Reading the interface between a minibinder and an HNH endonuclease

The starting design is a helical minibinder of 94 residues that rests against loops of an HNH endonuclease from Bacteroidia, or possibly one domain of that enzyme.

Target: MEFSDEKLLKIWEKATPVTGSNPKEWRKDYAGAWINFNQRGENGGKYGWEVDHRKPLSLNGGSELDNLDPLHWENNRTKGDDYPQWTTSITSKENENVKKTQSWPVSQK

Starting binder: DEADAETEEERRLKAIVREYPDSEAAFFARLYLAEKNFERQMRKAYRLFIRQMENSDDPEEKVDILINYLKIVAWIPKAYIETTIDIVVNYLKQ

Backbone model:
Amino acid sequence: MEFSDEKLLKIWEKATPVTGSNPKEWRKDYAGAWINFNQRGENGGKYGWEVDHRKPLSLNGGSELDNLDPLHWENNRTKGDDYPQWTTSITSKENENVKKTQSWPVSQK
Amino acid sequence: DEADAETEEERRLKAIVREYPDSEAAFFARLYLAEKNFERQMRKAYRLFIRQMENSDDPEEKVDILINYLKIVAWIPKAYIETTIDIVVNYLKQ
């Protein structure tokens, strides 16, 4: 799915900036994986990412900003179209992406 | 694990939703995919619950595990019902 440049930037800005890194180029997805703005759509790249529909299109999820996340491509693959719960597989330690299974949403106790 | 994997049929139906989102074929595809997601979600929740119970020796922790499981298995069917209604309402509004 294609997004206007303005909407794409709003989506990117949902990712977590990191002190010491240029936030226009480097951020972390909500699972903590490093993503690089210019690597969008590079499946197989170290820092590739995609726009993910939190509630998937296959389940009639909308394209409003609240339903869109920037997500590392491996995390996106692991999540798939699971809803309302899913897992991710990549986070980071310092400057490196590392494997870690996480479940979402986090516990609501 | 194999029961949780996306099937070839599911992949083809997702392609229909992507390429022909307003079509009758996409409408039925979404209904099928919602049902399969519901089944998968329920299986995953149960397996997690069993795994957590097997790894616990503390009665208070076991009660917490059970309460959380009951909340999840109440939530998943509600999400499925809401998804199904949304699919039908959106199609009828076309």

On the binder's first helix, Lys14 lies against target Ser58 and forms a salt bridge with Asp81. On the second, Asn37, Gln41 and Lys44 reach target Leu59 and the stretch from Asp82 to Gln85. The third helix covers target Pro84 and Gln85, and its Thr83 and Asp86 hydrogen-bond to target Lys55 and Asn60, respectively.

All structures and outcomes here are computed by a model, not measured. Each variant is made from the current lead, initially the starting design, and compared with it.

Q: What happens with R30Q+A34V+D64E? In the binder's second helix, Arg30 grazes target Leu57, Ser58 and Asn60, and Ala34 grazes Leu59. Asp64, in the third, has no stable contact.

A: The variant ranks far worse. Val34 presses on target Leu59, the other two positions gain nothing, and binder Gln41 and Asp86 lose their hydrogen bonds. The bulkier valine may push the helices out of place, but the mutations are not tested separately here.

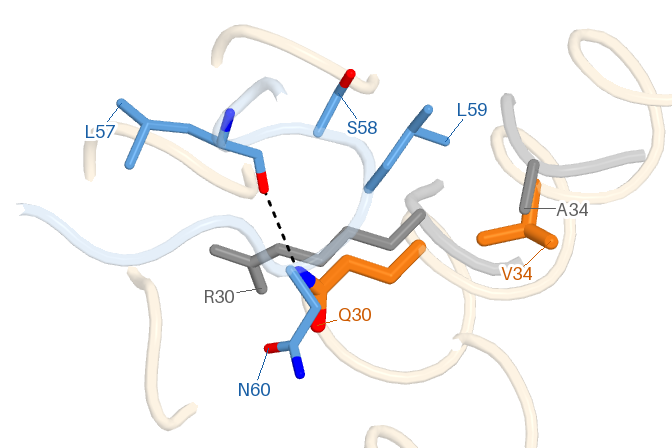
R30Q and A34V are shown near target Leu57, Ser58, Leu59 and Asn60, with old side chains gray, new ones orange and target residues blue. The close-ups each come from a single predicted structure, whose polar contacts are dashed; the text follows the consensus of the predictions, so the two can differ.

Q: How does W75E fare? Trp75, on the binder's third helix, lies against target Pro84, Gln85 and Pro105.

A: It comes out behind in the prediction. Glu75 makes no lasting contact, and binder Gln41 loses hold of Pro84 and Gln85, although binder Phe38 now meets Tyr83 and Pro84. The loosening around Gln41 may be the cost in this setting.

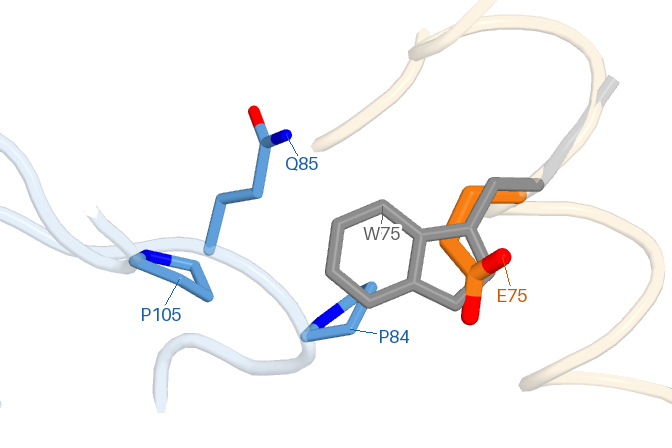
W75E is shown with target Pro84, Gln85 and Pro105.

Q: What about N37S? Binder Asn37 rests on target Leu59 and hydrogen-bonds to the backbone of Tyr83.

A: This is predicted to impair binding severely, and the model cannot place the binder with confidence. Serine is polar but probably too short to span the same gap.

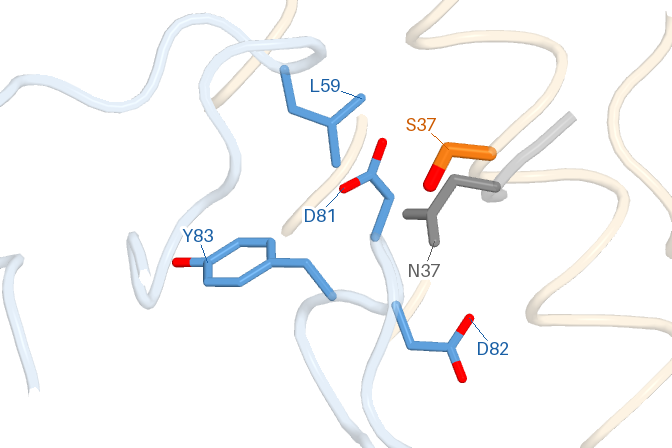
N37S is shown with target Leu59, Asp81, Asp82 and Tyr83.

Q: And N37L, which puts a hydrophobic side chain of similar size where Asn37 meets target Leu59 and Tyr83?

A: It ranks far worse, again without a reliable bound structure. Leucine could suit Leu59, but its side chain cannot hydrogen-bond to the target backbone, so size alone seems insufficient.

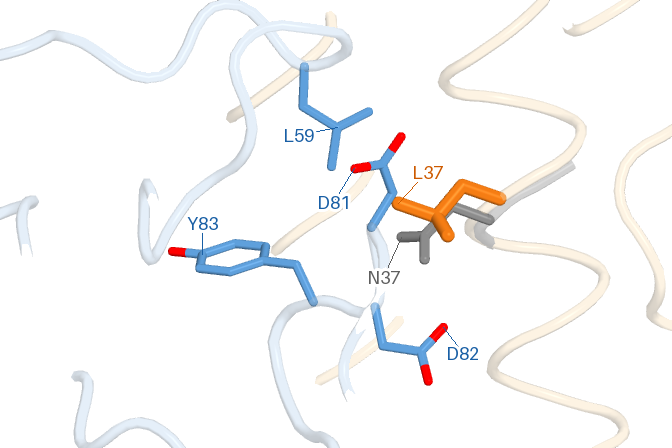
N37L is shown with target Leu59, Asp81, Asp82 and Tyr83.

Q: What does V17A do? Val17, on the binder's first helix, only brushes target Leu57 and Ser58.

A: The ranking is about the same. Alanine loses that faint contact, which apparently contributes little.

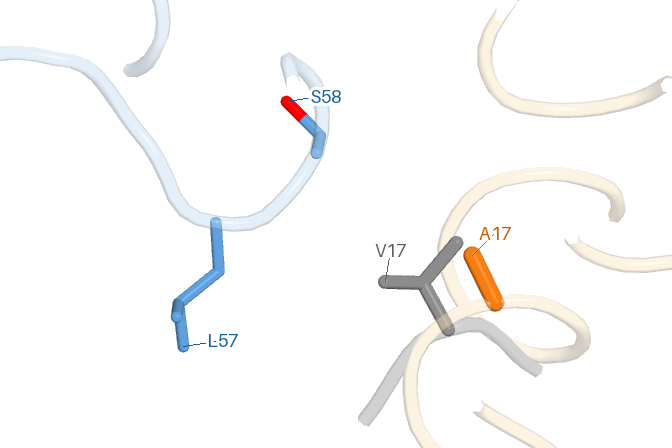
V17A is shown with target Leu57 and Ser58.

Q: What follows from I87L? Binder Ile87, late in the third helix, just reaches target Asn60.

A: The variant falls far behind in the prediction. Leu87 sits against Asn60, and binder Arg40 gains a salt bridge with target Asp82, so the contacts do not explain the loss.

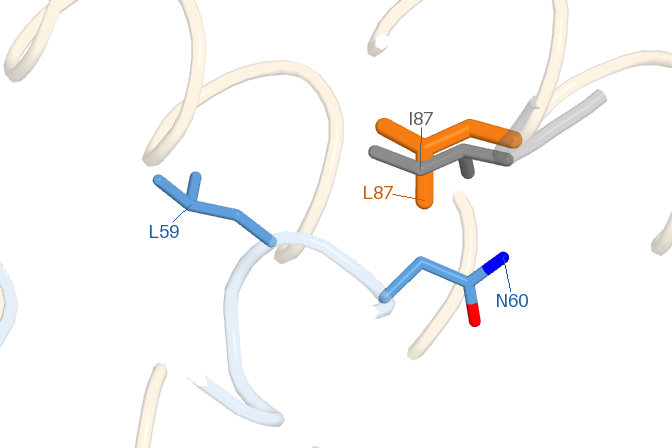
I87L is shown with target Leu59 and Asn60.

Q: How does Q41M+I76T+P77K compare? Binder Gln41 lies along target Tyr83, Pro84 and Gln85, hydrogen-bonding to the Gln85 backbone. Ile76 rests on Pro84, and Pro77 has no stable contact.

A: It ranks better and becomes the current lead. Met41 settles against target Asp82 and Tyr83, Thr76 only skims Pro84, and Lys77 stays clear of the target. Binder Arg40 pairs with Asp82, and Ala79 reaches Tyr83. Flexible methionine may fit this loop well, and removing a proline may steady the third helix, but the credit cannot be divided.

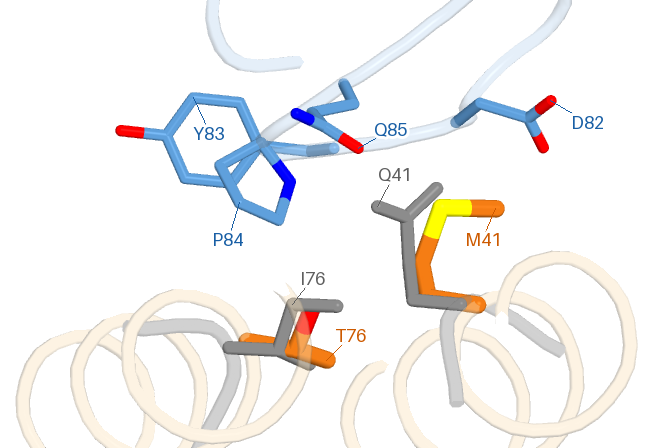
Q41M and I76T are shown with target Asp82, Tyr83, Pro84 and Gln85.

Q: What does W75D do to this lead, where binder Trp75 still covers target Pro84, Gln85 and Pro105?

A: It is predicted to improve binding and is carried forward. Asp75 hardly reaches Pro84 and Gln85, so its contacts offer no explanation. The large ring is evidently dispensable here. The contrast with W75E could reflect aspartate's shorter side chain or the changed neighbors at 41, 76 and 77.

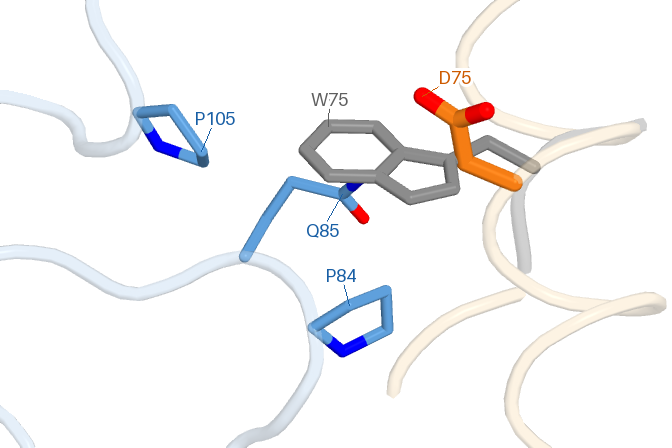
W75D is shown with target Pro84, Gln85 and Pro105.

Q: What about I72R? In the current lead, Ile72 of the third helix has only a glancing contact with target Gln85.

A: The prediction barely moves, and the lead stays. Arg72 lies against Gln85 but forms no salt bridge, and the extra contact seems to add little.

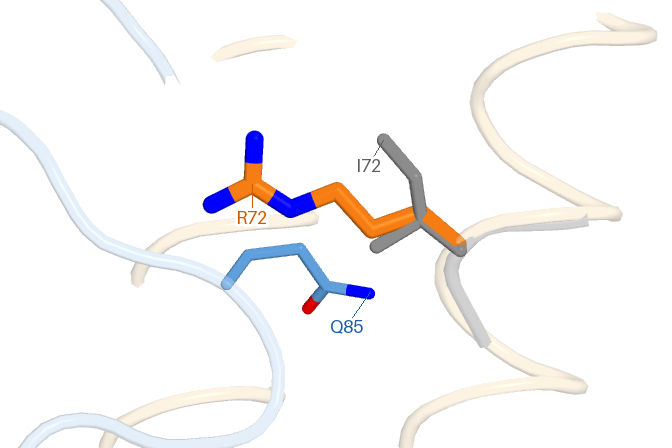
I72R is shown with target Gln85.

Q: How does D86S fare, given that binder Asp86 hydrogen-bonds to target Asn60?

A: It ranks level with the lead and is not kept. Ser86 bonds to Asn60, with a backbone hydrogen bond as well, while binder Arg30 loses the bond it makes to Asn60 in the lead. These changes may cancel, and the negative charge appears optional.

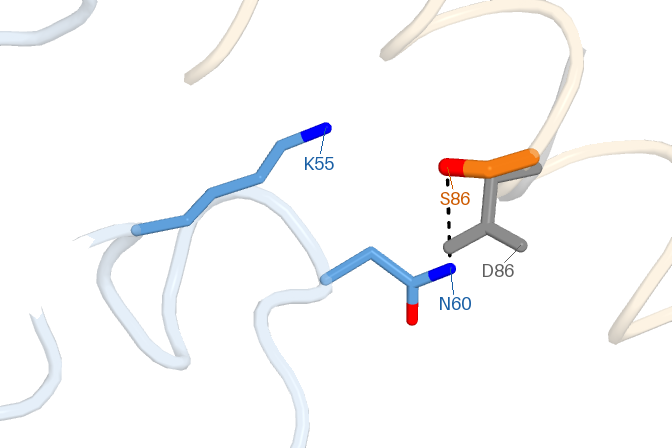
D86S is shown with target Lys55 and Asn60.

Q: What happens with K14M+D75E+D86S? Binder Lys14 contacts target Ser58 and pairs with Asp81, Asp75 skims Pro84 and Gln85, and Asp86 bonds to Asn60.

A: The combination ranks worse. Met14 still touches Asp81 but loses the salt bridge and Ser58. Glu75 hydrogen-bonds to Gln85, Ser86 bonds to Asn60, and binder Arg30 lets go of Asn60. Since D86S alone is neutral, the lost lysine charge is a plausible cause, though Glu75 may share the blame.

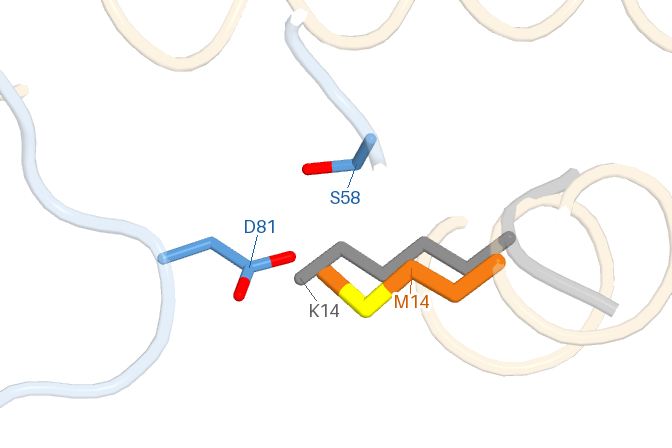
K14M is shown with target Ser58 and Asp81.

Q: What of N37E, at the binder asparagine that touches target Leu59 and bonds to the Tyr83 backbone?

A: It comes out far behind, with no dependable predicted placement. Glutamate is longer, cannot donate a hydrogen bond, and brings negative charge near target Asp81 and Asp82. Together with serine and leucine, it suggests that both the reach and the amide of asparagine matter.

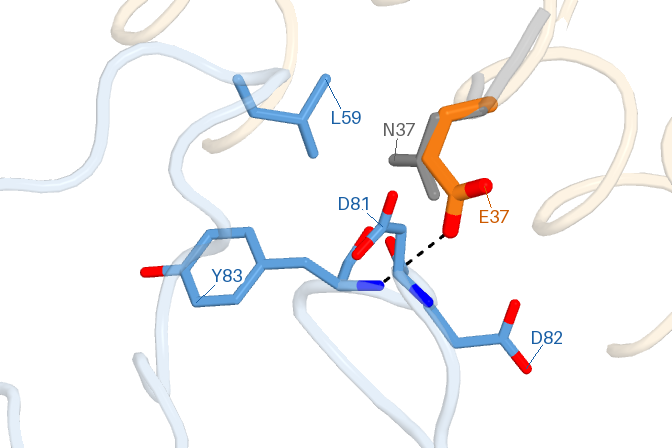
N37E is shown with target Leu59, Asp81, Asp82 and Tyr83.

Q: How does M41H compare? Binder Met41 lies against target Asp82 and Tyr83.

A: A large loss of binding is predicted. His41 keeps those contacts and adds a hydrogen bond to the Gln85 backbone. However, binder Arg40 loses its salt bridge with Asp82, and Arg30 and Asp86 lose their bonds to Asn60, with Asp86 turning to target Lys55. The rigid ring may shift the whole binder.

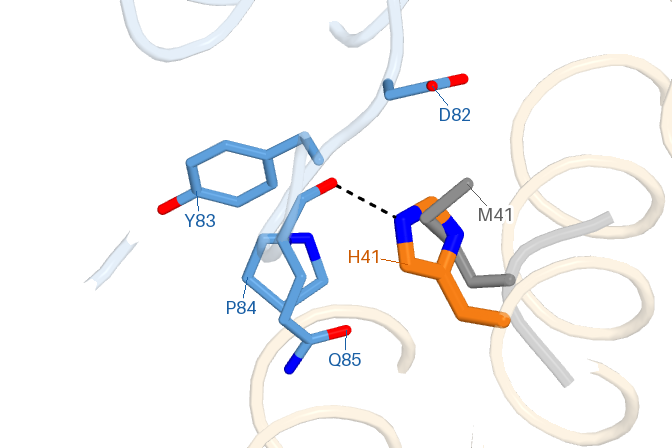
M41H is shown with target Asp82, Tyr83, Pro84 and Gln85.

Q: What does R40L+M41F+D86S do? Binder Arg40 pairs with target Asp82, Met41 rests on Asp82 and Tyr83, and Asp86 bonds to Asn60.

A: It ranks far worse, and the model finds no convincing way to seat it. Removing the charge at 40 and placing another ring at 41 are both likely suspects, but neither is isolated.

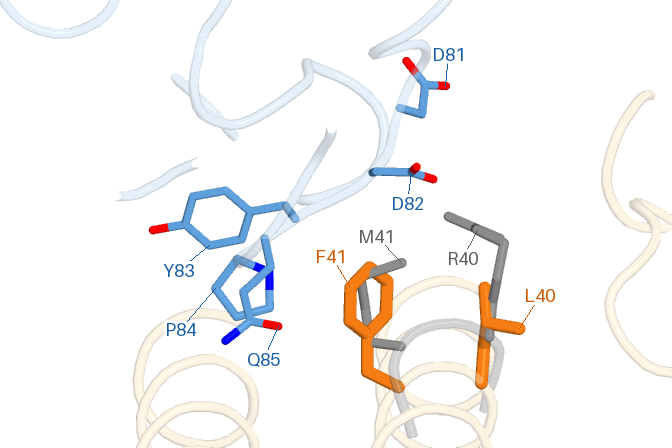
M41F and R40L are shown with the target loop from Asp81 to Gln85.

Q: What about N90L? Asn90, near the binder's C-terminus, only grazes target Asn60.

A: Predicted binding is essentially unchanged, so the lead stands. Leu90 is just as marginal, while binder Asp86 trades Asn60 for a salt bridge with target Lys55. This peripheral position seems tolerant.

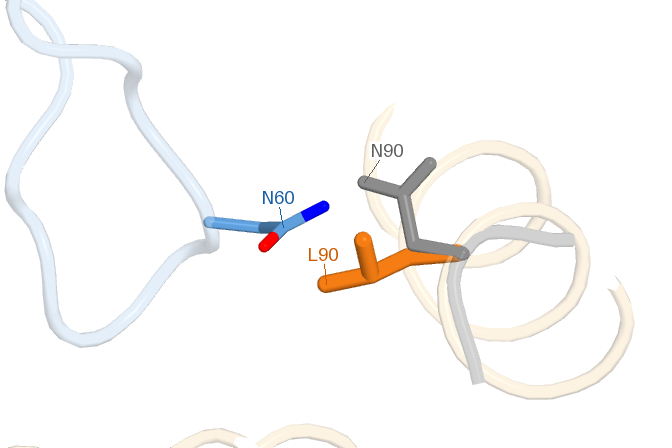
N90L is shown with target Asn60.

Q: And N68E, where Asn68 of the binder's third helix faintly touches target Ser107?

A: It comes out about even and is left behind. Glu68 hydrogen-bonds to Ser107, but a bond at the rim may be worth little more than the bonds to water it replaces.

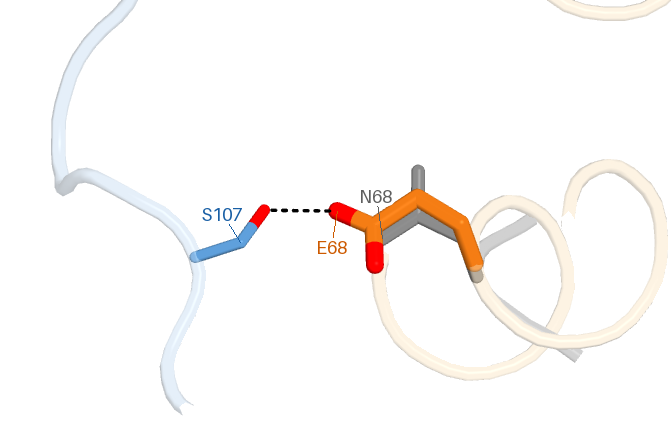
N68E is shown with target Ser107.

Q: What happens when T76I restores the starting residue? In the current lead, binder Thr76 hydrogen-bonds to target Gln85.

A: The variant ranks about the same, and threonine stays. Ile76 merely brushes Pro84 and Gln85. The hydrogen bond seems dispensable, hinting that the earlier triple mutation owes more to Met41 or Lys77.

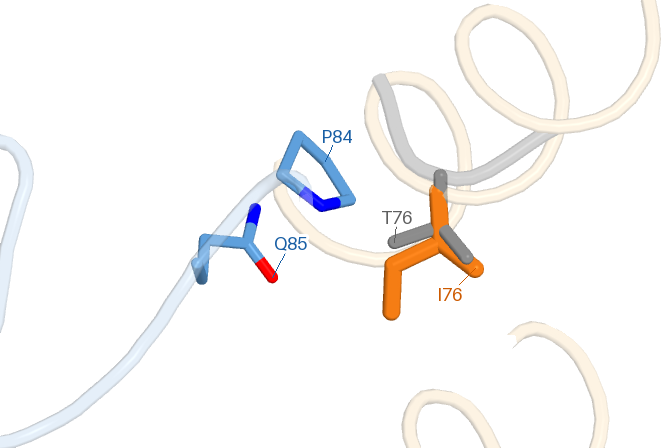
T76I is shown with target Pro84 and Gln85.

Q: How does R30Y fare? Binder Arg30 now lies against target Asn60 and hydrogen-bonds to it.

A: There is no clear change in rank, and the lead is retained. Tyr30 rests on Ser58 and Asn60, binder Asn90 picks up a bond to Asn60, and Asp86 switches from Asn60 to Lys55. This looks like an even exchange.

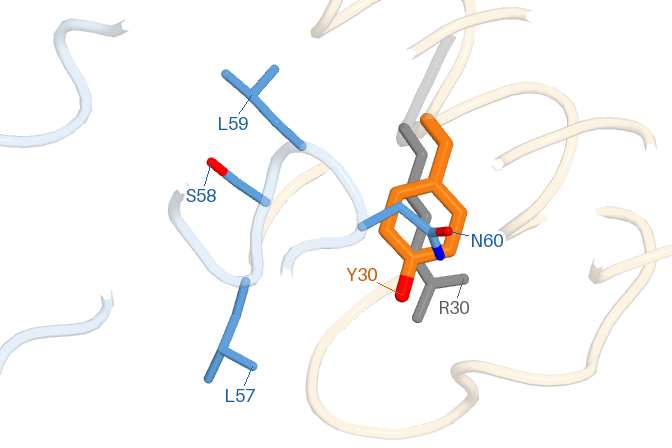
R30Y is shown with target Leu57, Ser58, Leu59 and Asn60.

Q: What does R30Q do by itself, replacing the same arginine that bonds to target Asn60?

A: It comes out ahead in the prediction and becomes the lead. Gln30 stays against Asn60 and hydrogen-bonds to the backbone of target Leu57. Binder Asp86 again switches to Lys55, but that also happens in neutral and poorer variants, so the backbone bond is the likelier reason. The result casts suspicion on A34V or D64E in the first variant, although the background differs.

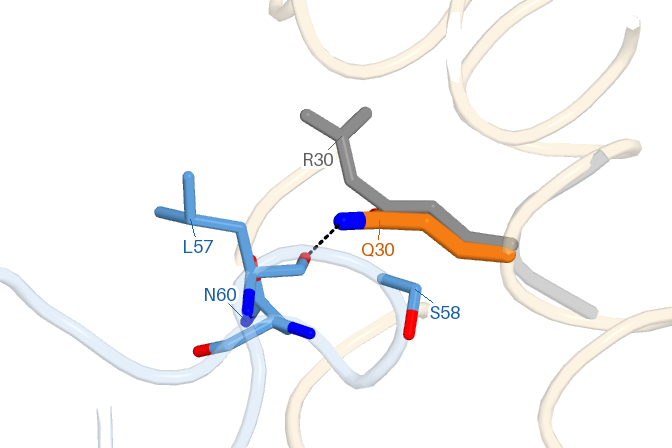
R30Q is shown with target Leu57, Ser58 and Asn60.

The best design overall carries R30Q+Q41M+W75D+I76T+P77K. It ranks far better than the start, and its interface is predicted with confidence.

Final binder: DEADAETEEERRLKAIVREYPDSEAAFFAQLYLAEKNFERMMRKAYRLFIRQMENSDDPEEKVDILINYLKIVADTKKAYIETTIDIVVNYLKQ

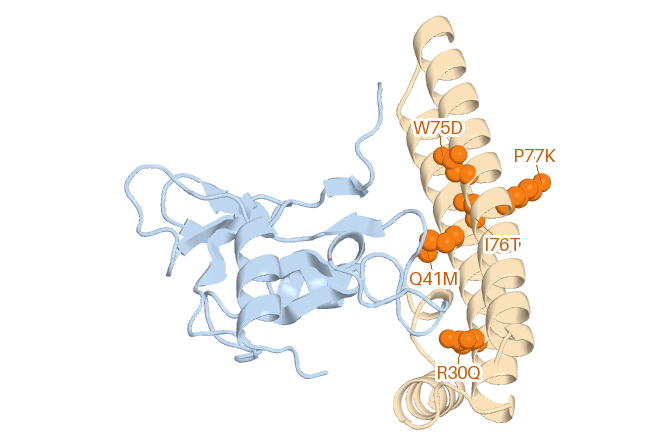
The whole final complex is shown with the target pale blue, the binder pale orange and the side chains that differ from the start as orange spheres.

The predictions favor a binder that grips two target loops, Lys55 to Asn60 and Asp81 to Gln85. Binder Asn37 links them, and none of its tested replacements is tolerated. Glutamine at 30 offers another amide to the target backbone, and flexible methionine at 41 suits Asp82 and Tyr83. Lys14, Arg40 and Lys44 supply positive charge to target Asp81 and Asp82, though none is tested alone. On the third helix, Ala79 and Thr83 fit closely against the loops, position 86 accepts aspartate or serine, and aspartate at 75 is preferred to tryptophan in the later background.

The predictions argue against rings at 41 and leucine at 87, and more tentatively against extra bulk at 34, glutamate at 75 or removing the positive charges. The changes tried at 17, 68, 72, 76 and 90 matter little on their own, and an added contact does not by itself make a design rank better.